The starting design is a 71-residue helical minibinder, modelled against a DUF3889 domain-containing protein from Bacillaceae.

Target sequence: MNKLSKILSLSLLLCLMIMTMNFQNVKAQQPDYAKWGQMAIGEIKKKYADSEVTEYEYLGRTTVSNSKSRDTFDFVVKKNTEKNIVRVYVFFNPQTNQLINIQTKLIQQ

Starting design: MRLTKEQFEEIYEILQSKGLSYDSPELQAIYQFLKEHAPDFSDDEIFFFLFARDRKAMERFYRRYAELLAQ

This is the structural model for those sequences.
């Protein structure tokens, strides 16, 4: 009984979301870092599985060469009482939109 | 328009159950919906909610949303 009502509510919500997306072409797109940010969060959740990820910031895109760019993301991870910033570099080919590699660096301060 | 905690939970469940990727139409629709209905959130905050896929992160996101509405 209650599950049917929830299913109908989810379908209505999705339908409304789809209708708003189709109507609003001007700002329909996610940030251009979305692919790489999803990978960065995945990397953090793997490496810091026993930590709580509490904050996130996109720091920008740097051109390294014609075939290599870098997106940089900071995550705040909490383990017990200790907070650390972990910086994730996502290197990709901007012409092919393919991942090159992901590097992480612990930033304390 | 104001989103309830139950609506955030429903969005979270959709994100988890469907394994939505950054390029799925459903995730793009959810992003647009949050941009329009949670305008005080930055792109970074919305992005984190969408991709962390973590119940604690969802609860922190809702708590921040509720605090912003109370201002």

The binder's third helix supplies much of the contact. Its F47 lies against target Y33, A34, G37, I41 and Y56, its F48 against the strand residues V53, T54 and Y56, and its F51 against Q38. Binder D44 hydrogen-bonds to target Y33 and the backbone of Y58. On the flanks, binder Y22 and Y31 meet the target's Q29–Q38 stretch, and binder R60 forms a salt bridge with target E52.

All structures and binding changes here come from computation, and none has been measured. Each mutant is built on the running best, initially the starting design, and compared with it.

## Mutant 1: Y31F+Q32R+D54V

If the binder undergoes Y31F+Q32R+D54V, its complex with the target is predicted to form less readily. Binder Y31 lies along target Q29, Q30 and P31, a partly polar loop that may suit the hydroxyl phenylalanine lacks. Binder Q32 only grazes the target, and D54 is at the edge of target K45. The mutant cannot be placed reliably, so its new contacts are unknown. The starting design stays.

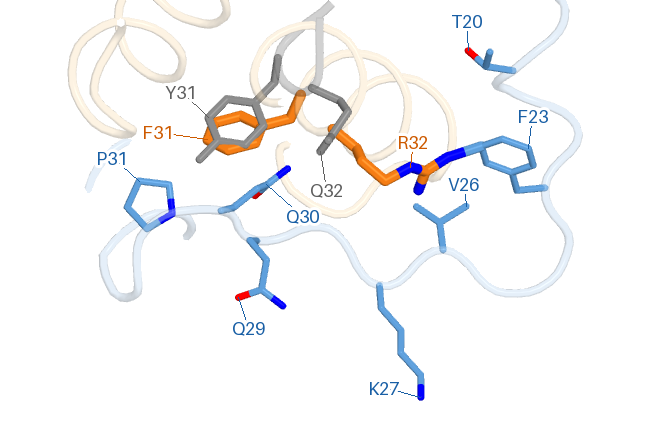
Y31F and Q32R near target K27, Q29, Q30 and P31, with old side chains gray, new ones orange and target residues blue. These views use one predicted model apiece and draw its polar contacts as dashes; a bond that most other predictions lack is treated as absent in the text.

## Mutant 2: L20H+I30V

If you make L20H+I30V in this binder, predicted binding goes down. Binder L20, in a loop, just brushes target Q38, and I30 has no lasting partner on the target. Such slight contacts do not explain the loss, and the mutant yields no trustworthy placement. Neither substitution is kept.

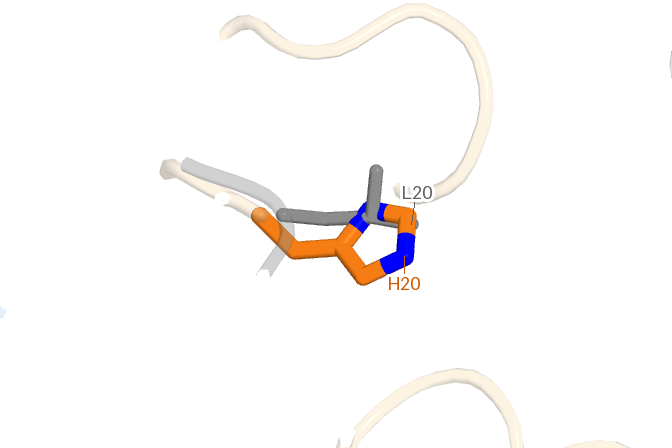
L20H, with no target residue close enough to be drawn.

## Mutant 3: D43Q+F48V

D43Q+F48V is computed to be unfavorable for binding. Both sites are in the binder's third helix, where D43 rests on target P31 and F48 covers target V53, T54 and Y56. Valine is short and a poor helix former, so it may fail to reach that strand, though the lost charge at 43 could also matter. The modelled complex is too uncertain to tell, and the pair is dropped.

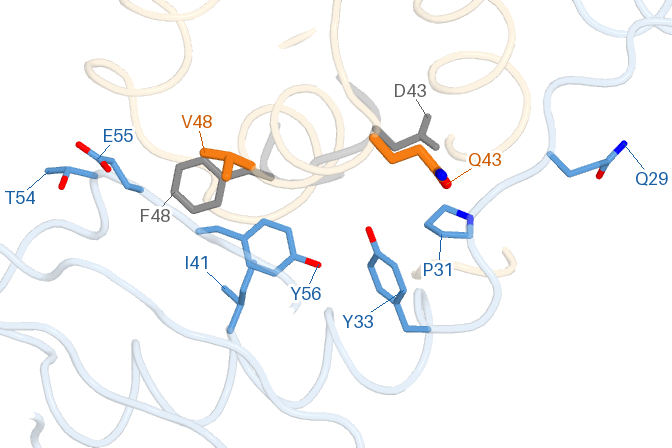
F48V and D43Q near target P31, Y33, T54 and Y56.

## Mutant 4: A29E+F51L+D54R

Of the running best and the A29E+F51L+D54R variant, the better predicted binder is the running best, by far. No dependable arrangement emerges, but each change has a plausible cost. A29E puts a charge where alanine meets the nonpolar target M17, F51L removes the ring against target Q38, and D54R brings a positive charge near target K45.

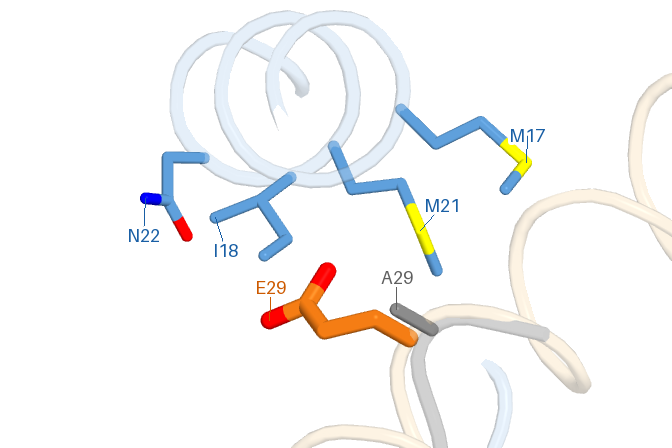
A29E near target M17, I18, M21 and N22.

## Mutant 5: E36Q+D44E+F51E

Per the model, E36Q+D44E+F51E probably impairs recognition of the target severely, and the mutant has no settled position on it. Binder E36 has no regular target contact, which draws suspicion to the other sites. D44E keeps the charge but adds a carbon, which could misalign the hydrogen bonds to target Y33 and the Y58 backbone. F51E trades the ring against target Q38 for a carboxylate that is costly to bury. The starting design remains the running best.

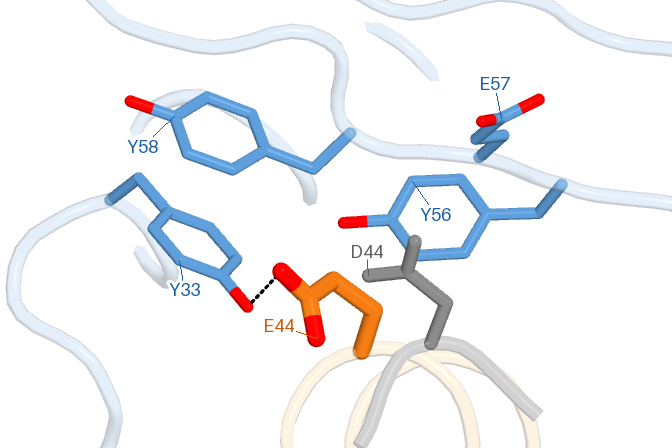
D44E near target Y33, Y56, E57 and Y58.

## Mutant 6: I30V+F47N

With I30V+F47N, the complex is predicted to form more readily. Binder F47 gives up its broad contact with target Y33, A34, G37, I41 and Y56, and N47 instead hydrogen-bonds to target Q30. Binder F48 now reaches target I41, and binder D54 forms a salt bridge with target K45. Meanwhile, binder Y22 loses its backbone bond to target Q30, and binder A29 leaves target M17.

Position 30 stays off the interface, and I30V also appeared in the unsuccessful mutant 2, so F47N is the likelier cause, though it is not tested alone. A smaller side chain may let the helix settle more comfortably. Both substitutions enter the running best.

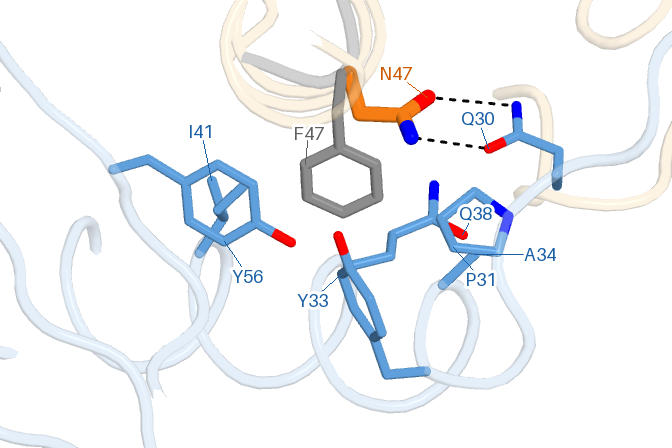
F47N near target Q30, Y33, A34, I41 and Y56.

## Mutant 7: V30L+Q32A+F48L

If you make V30L+Q32A+F48L, predicted binding goes up. Binder L48 lies against target E55 and Y56, whereas F48 spread over I41, V53, T54 and Y56. Leucine is longer than the valine tried earlier and may offer enough nonpolar reach without a ring's bulk. Binder A32 only skims target A28, which Q32 rested against, L30 stays off the interface, and A29 regains target M17. Leucine and alanine both favor helices, so the benefit could partly be internal. All three are carried forward.

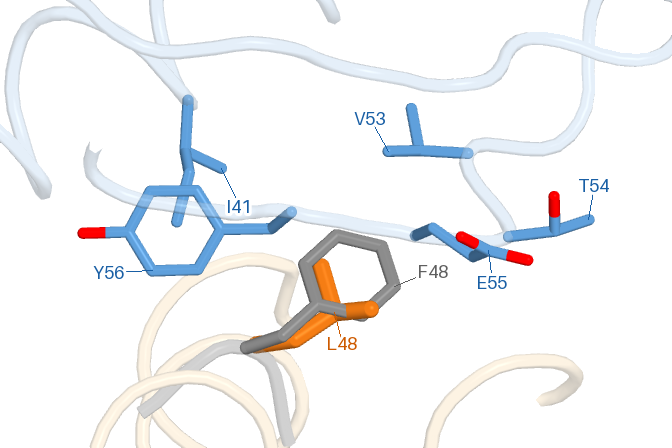
F48L near target I41, V53, T54, E55 and Y56.

## Mutant 8: A32R+D44K

A32R+D44K is predicted to be strongly unfavorable for binding. Binder K44 gains a salt bridge with target E57 but loses aspartate's hydrogen bonds to target Y33 and the Y58 backbone, while binder R32 presses against target M21 and A28. The binder shifts, breaking its bonds from N47 to target Q30 and from R60 to the target V53 backbone. The new contacts apparently cannot repay these losses, and the mutant is discarded.

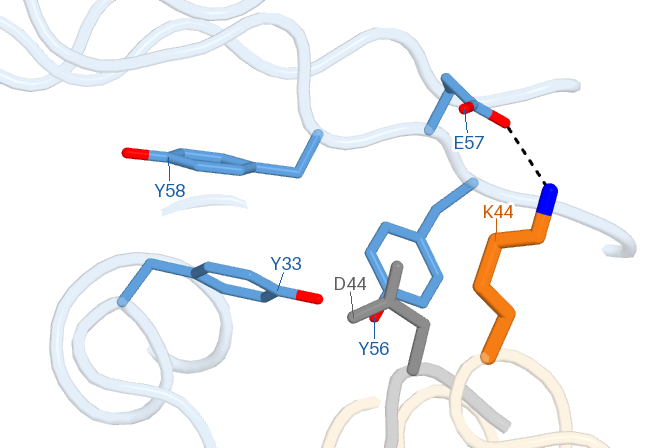
D44K near target Y33, Y56, E57 and Y58.

## Mutant 9: Y22W+F51E

Between the running best and the Y22W+F51E variant, the model strongly prefers the running best as a binder. Binder Y22 sits against target A34 and K35, with a backbone hydrogen bond to Q38, and tryptophan may be too large there. Binder F51 now covers target Q38 and I41, an unpromising site for a charge. With no credible complex for the mutant, the two effects cannot be separated.

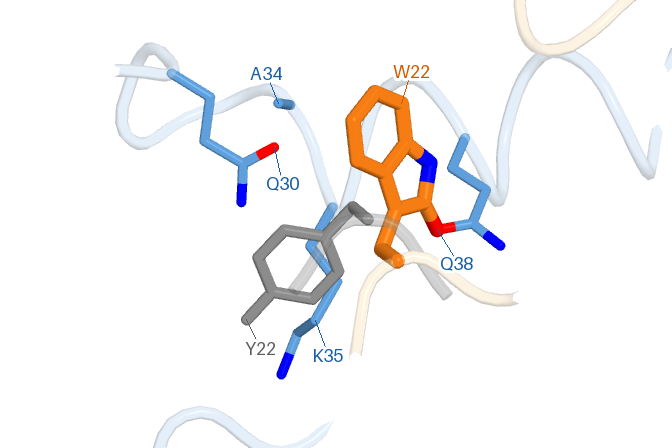
Y22W near target Q30, A34, K35 and Q38.

## Mutant 10: L48Y+F51L

According to the model, L48Y+F51L probably impairs recognition of the target. Binder Y48 leaves target E55 and touches I41, V53 and Y56, much as phenylalanine did. Binder L51 still meets target Q38 and I41, but with a smaller surface. Although binder D54 leans more on target K45, the backbone bond from binder A52 to K45 disappears, as does binder R60's contact with target T54. Moving the ring along the helix seems to disturb its neighbors, and the running best stands.

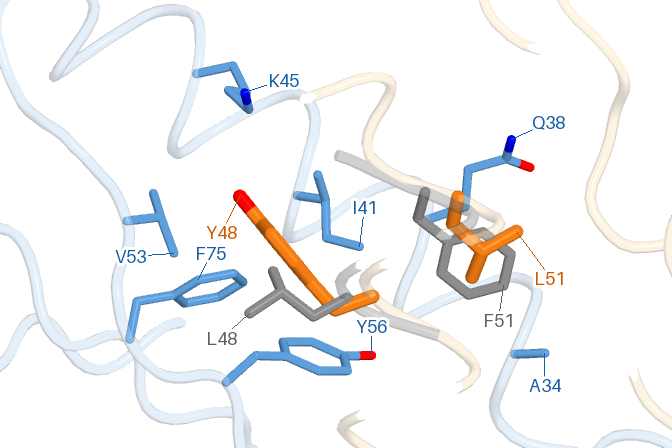
L48Y and F51L near target Q38, I41, K45, V53 and Y56.

## Mutant 11: L20K+E36W

If the binder undergoes L20K+E36W, the complex is expected to form about as readily. Binder K20 keeps the hydrogen bond that L20 now makes to target Q38, which is reasonable because it uses the binder's backbone. Binder W36 merely brushes target Q24, where E36 had no stable contact. Neither change is adopted.

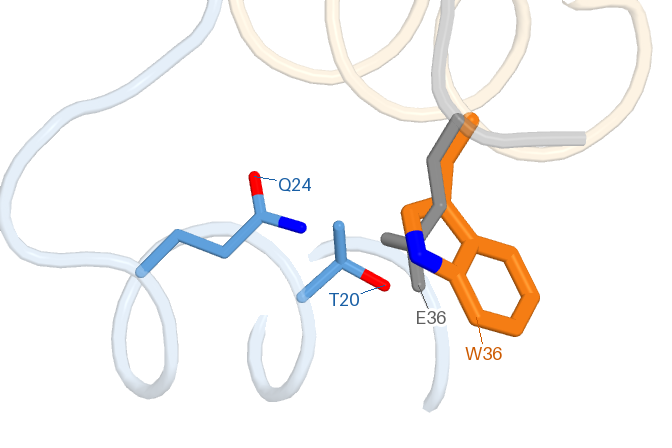
E36W near target T20 and Q24.

## Mutant 12: S21Y+L48H

If you make S21Y+L48H, computed binding goes down sharply, and the model cannot seat the binder with confidence. Histidine puts a polar ring where leucine lay against target E55 and Y56, which may suit that site poorly. S21Y also adds bulk to a binder loop that passes close to target Q38. Either could be responsible, and both are dropped.

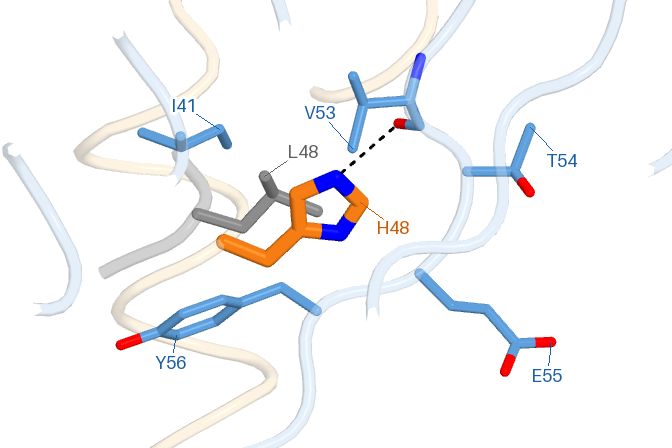
L48H near target I41, V53, T54, E55 and Y56.

## Mutant 13: E10R+F51Y

E10R+F51Y is highly unfavorable for predicted binding. Binder R10 loses the hydrogen bond E10 made to target S9. Binder Y51 keeps target Q38 and I41 and adds a hydrogen bond to Q30, but the binder moves. Its Y22 backbone gains target Q30 and its D43 meets target P31, while L20 loses target Q38 and A29 loses target M17. The added hydroxyl may force a poorer fit, though E10R could share the blame. The running best is unchanged.

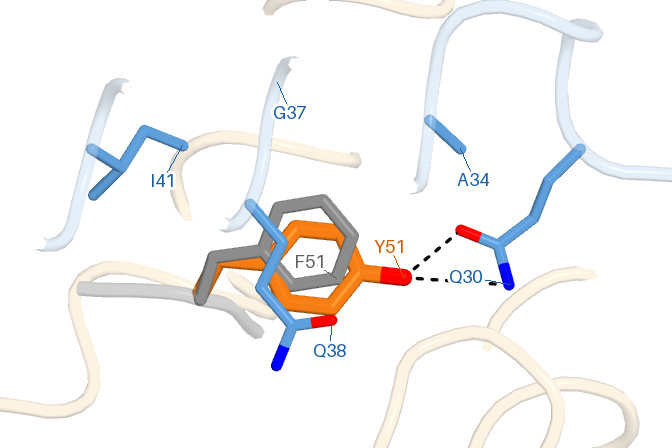
F51Y near target Q30, A34, G37, Q38 and I41.

## Mutant 14: S21L+Y31Q+F51S

Of the running best and the S21L+Y31Q+F51S variant, the running best is much the stronger predicted binder. Two rings go at once: binder Y31 from target A28, Q29 and Q30, and binder F51 from target Q38 and I41. Glutamine and serine probably cannot replace those surfaces, and S21L enlarges the loop residue beside target Q38. The mutant's placement is too uncertain to check this.

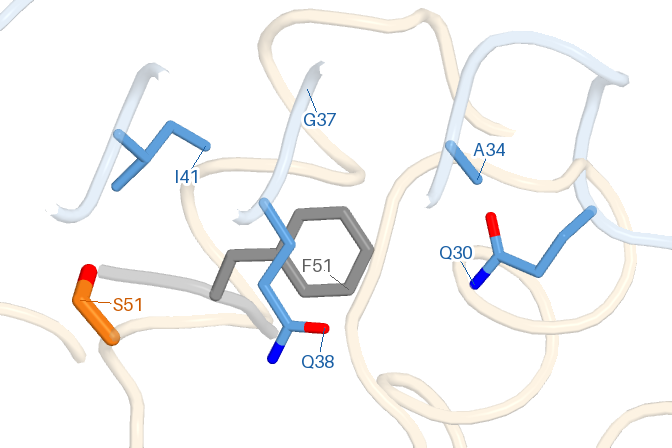
F51S near target Q30, A34, Q38 and I41, with the variant laid onto the earlier design's pose.

## Mutant 15: Q7H+S21D

Per the model, Q7H+S21D probably enhances recognition of the target. The contacts do not explain why. Binder position 7 has no persistent partner before or after, D21 grazes target Q38 as serine did, and binder A29 actually loses target M17. Aspartate, like serine, often stabilizes the start of a nearby helix, but that is conjecture here. This mutant becomes the running best.

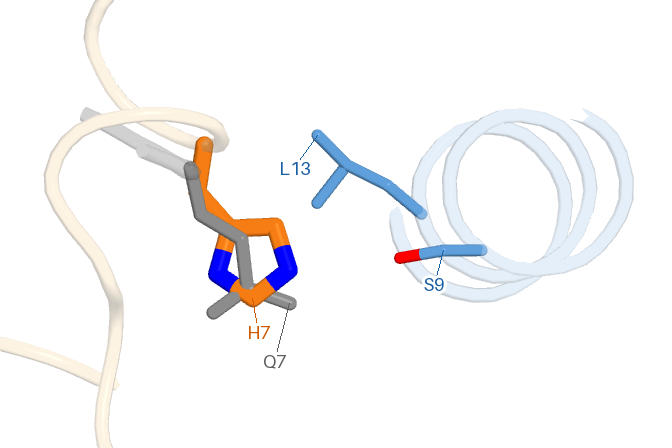
Q7H near target S9 and L13.

## Mutant 16: P25K+D43N

After P25K+D43N, the complex is predicted to form far less readily. Binder position 25 stays clear of the target, and N43 rests on target P31, whereas D43 only skimmed target Y33. These small differences hardly account for the drop. Proline and aspartate both suit the beginnings of helices, so the cost may lie within the binder. Neither substitution is retained.

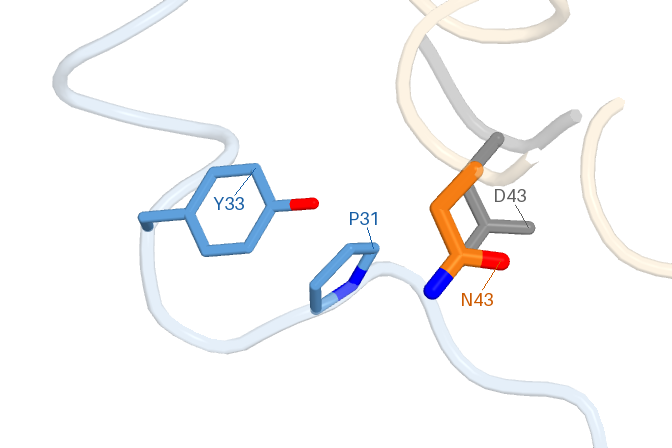
D43N near target P31 and Y33.

## Mutant 17: Q28N+F33W+H37L

If you make Q28N+F33W+H37L, modelled binding goes down. Binder N28 hydrogen-bonds to target Q30, which Q28 only grazed, and L37 remains off the interface. Binder W33 goes well beyond F33's light touch on target L16, lying against L16 and M17 and hydrogen-bonding to T20. Binder I11 and I14 also pick up target L13 and L10. However, binder L20 loses its bond to target Q38, Y31 slips off target P31, and D44 sits less snugly against target Y33. Gains along the target's N-terminal region seem to come at the main site's expense, and the mutant is set aside.

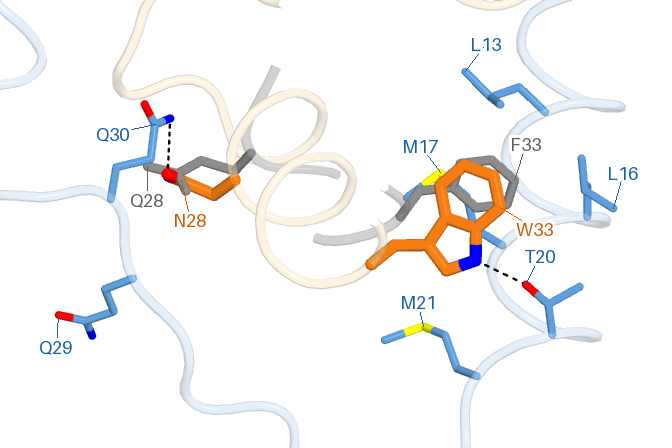
F33W and Q28N near target L16, M17, T20 and Q30.

## Mutant 18: E6L+A32E

E6L+A32E is computed to be very unfavorable for binding, leaving no reliable arrangement. Binder E6 has no consistent target contact, while A32 sits just beside target A28. Glutamate there may be crowded or poorly hydrated, in keeping with the losses of both mutants carrying R32, but its effect is not isolated. The running best holds.

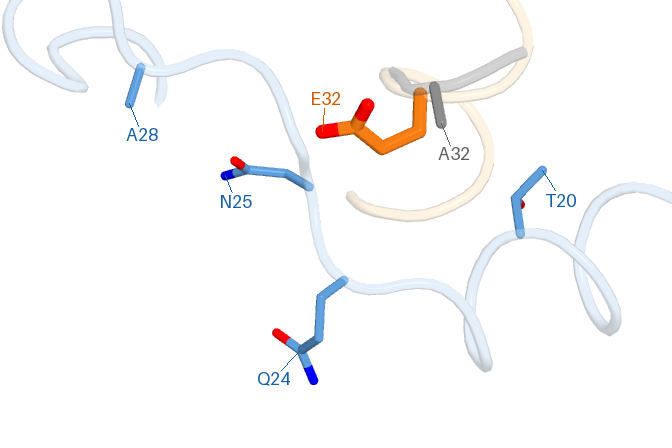
A32E near target T20, Q24, N25 and A28.

## The overall best

Mutant 15 is the best design, carrying Q7H+S21D+I30L+Q32A+F47N+F48L relative to the start. Its predicted binding is far better than the starting design's, and its interface is modelled with confidence.

Final design: MRLTKEHFEEIYEILQSKGLDYDSPELQALYAFLKEHAPDFSDDEINLFLFARDRKAMERFYRRYAELLAQ

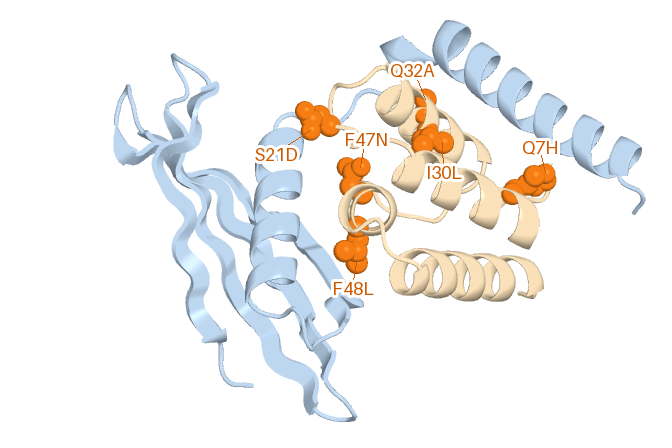
The final complex, with the target pale blue, the binder pale orange and side chains that differ from the start as orange spheres.

Because every mutant combines substitutions, preferences at single positions are inferences. The predictions favor a third helix with aspartate at 44 to hydrogen-bond to target Y33 and the Y58 backbone, asparagine at 47 for target Q30, leucine at 48 against target E55 and Y56, and phenylalanine at 51 over target Q38 and I41. Around this, they favor keeping binder Y22 against target A34 and K35, binder Y31 along target A28–P31, and the binder backbone at 20 and 22 bonded to target Q38. Complementary charges complete the interface, with binder D54 facing target K45 and binder R60 facing target E52.

Within the binder, the predictions lean toward a small polar residue at 21, alanine at 32, and the original P25 and D43. They disfavor long charged side chains at 32, valine or polar rings at 48, and every replacement tried at 44 and 51. Extra contacts with the target's N-terminal region appear not to be worth having if they loosen the hold on its Q30–K45 stretch and the neighboring strand.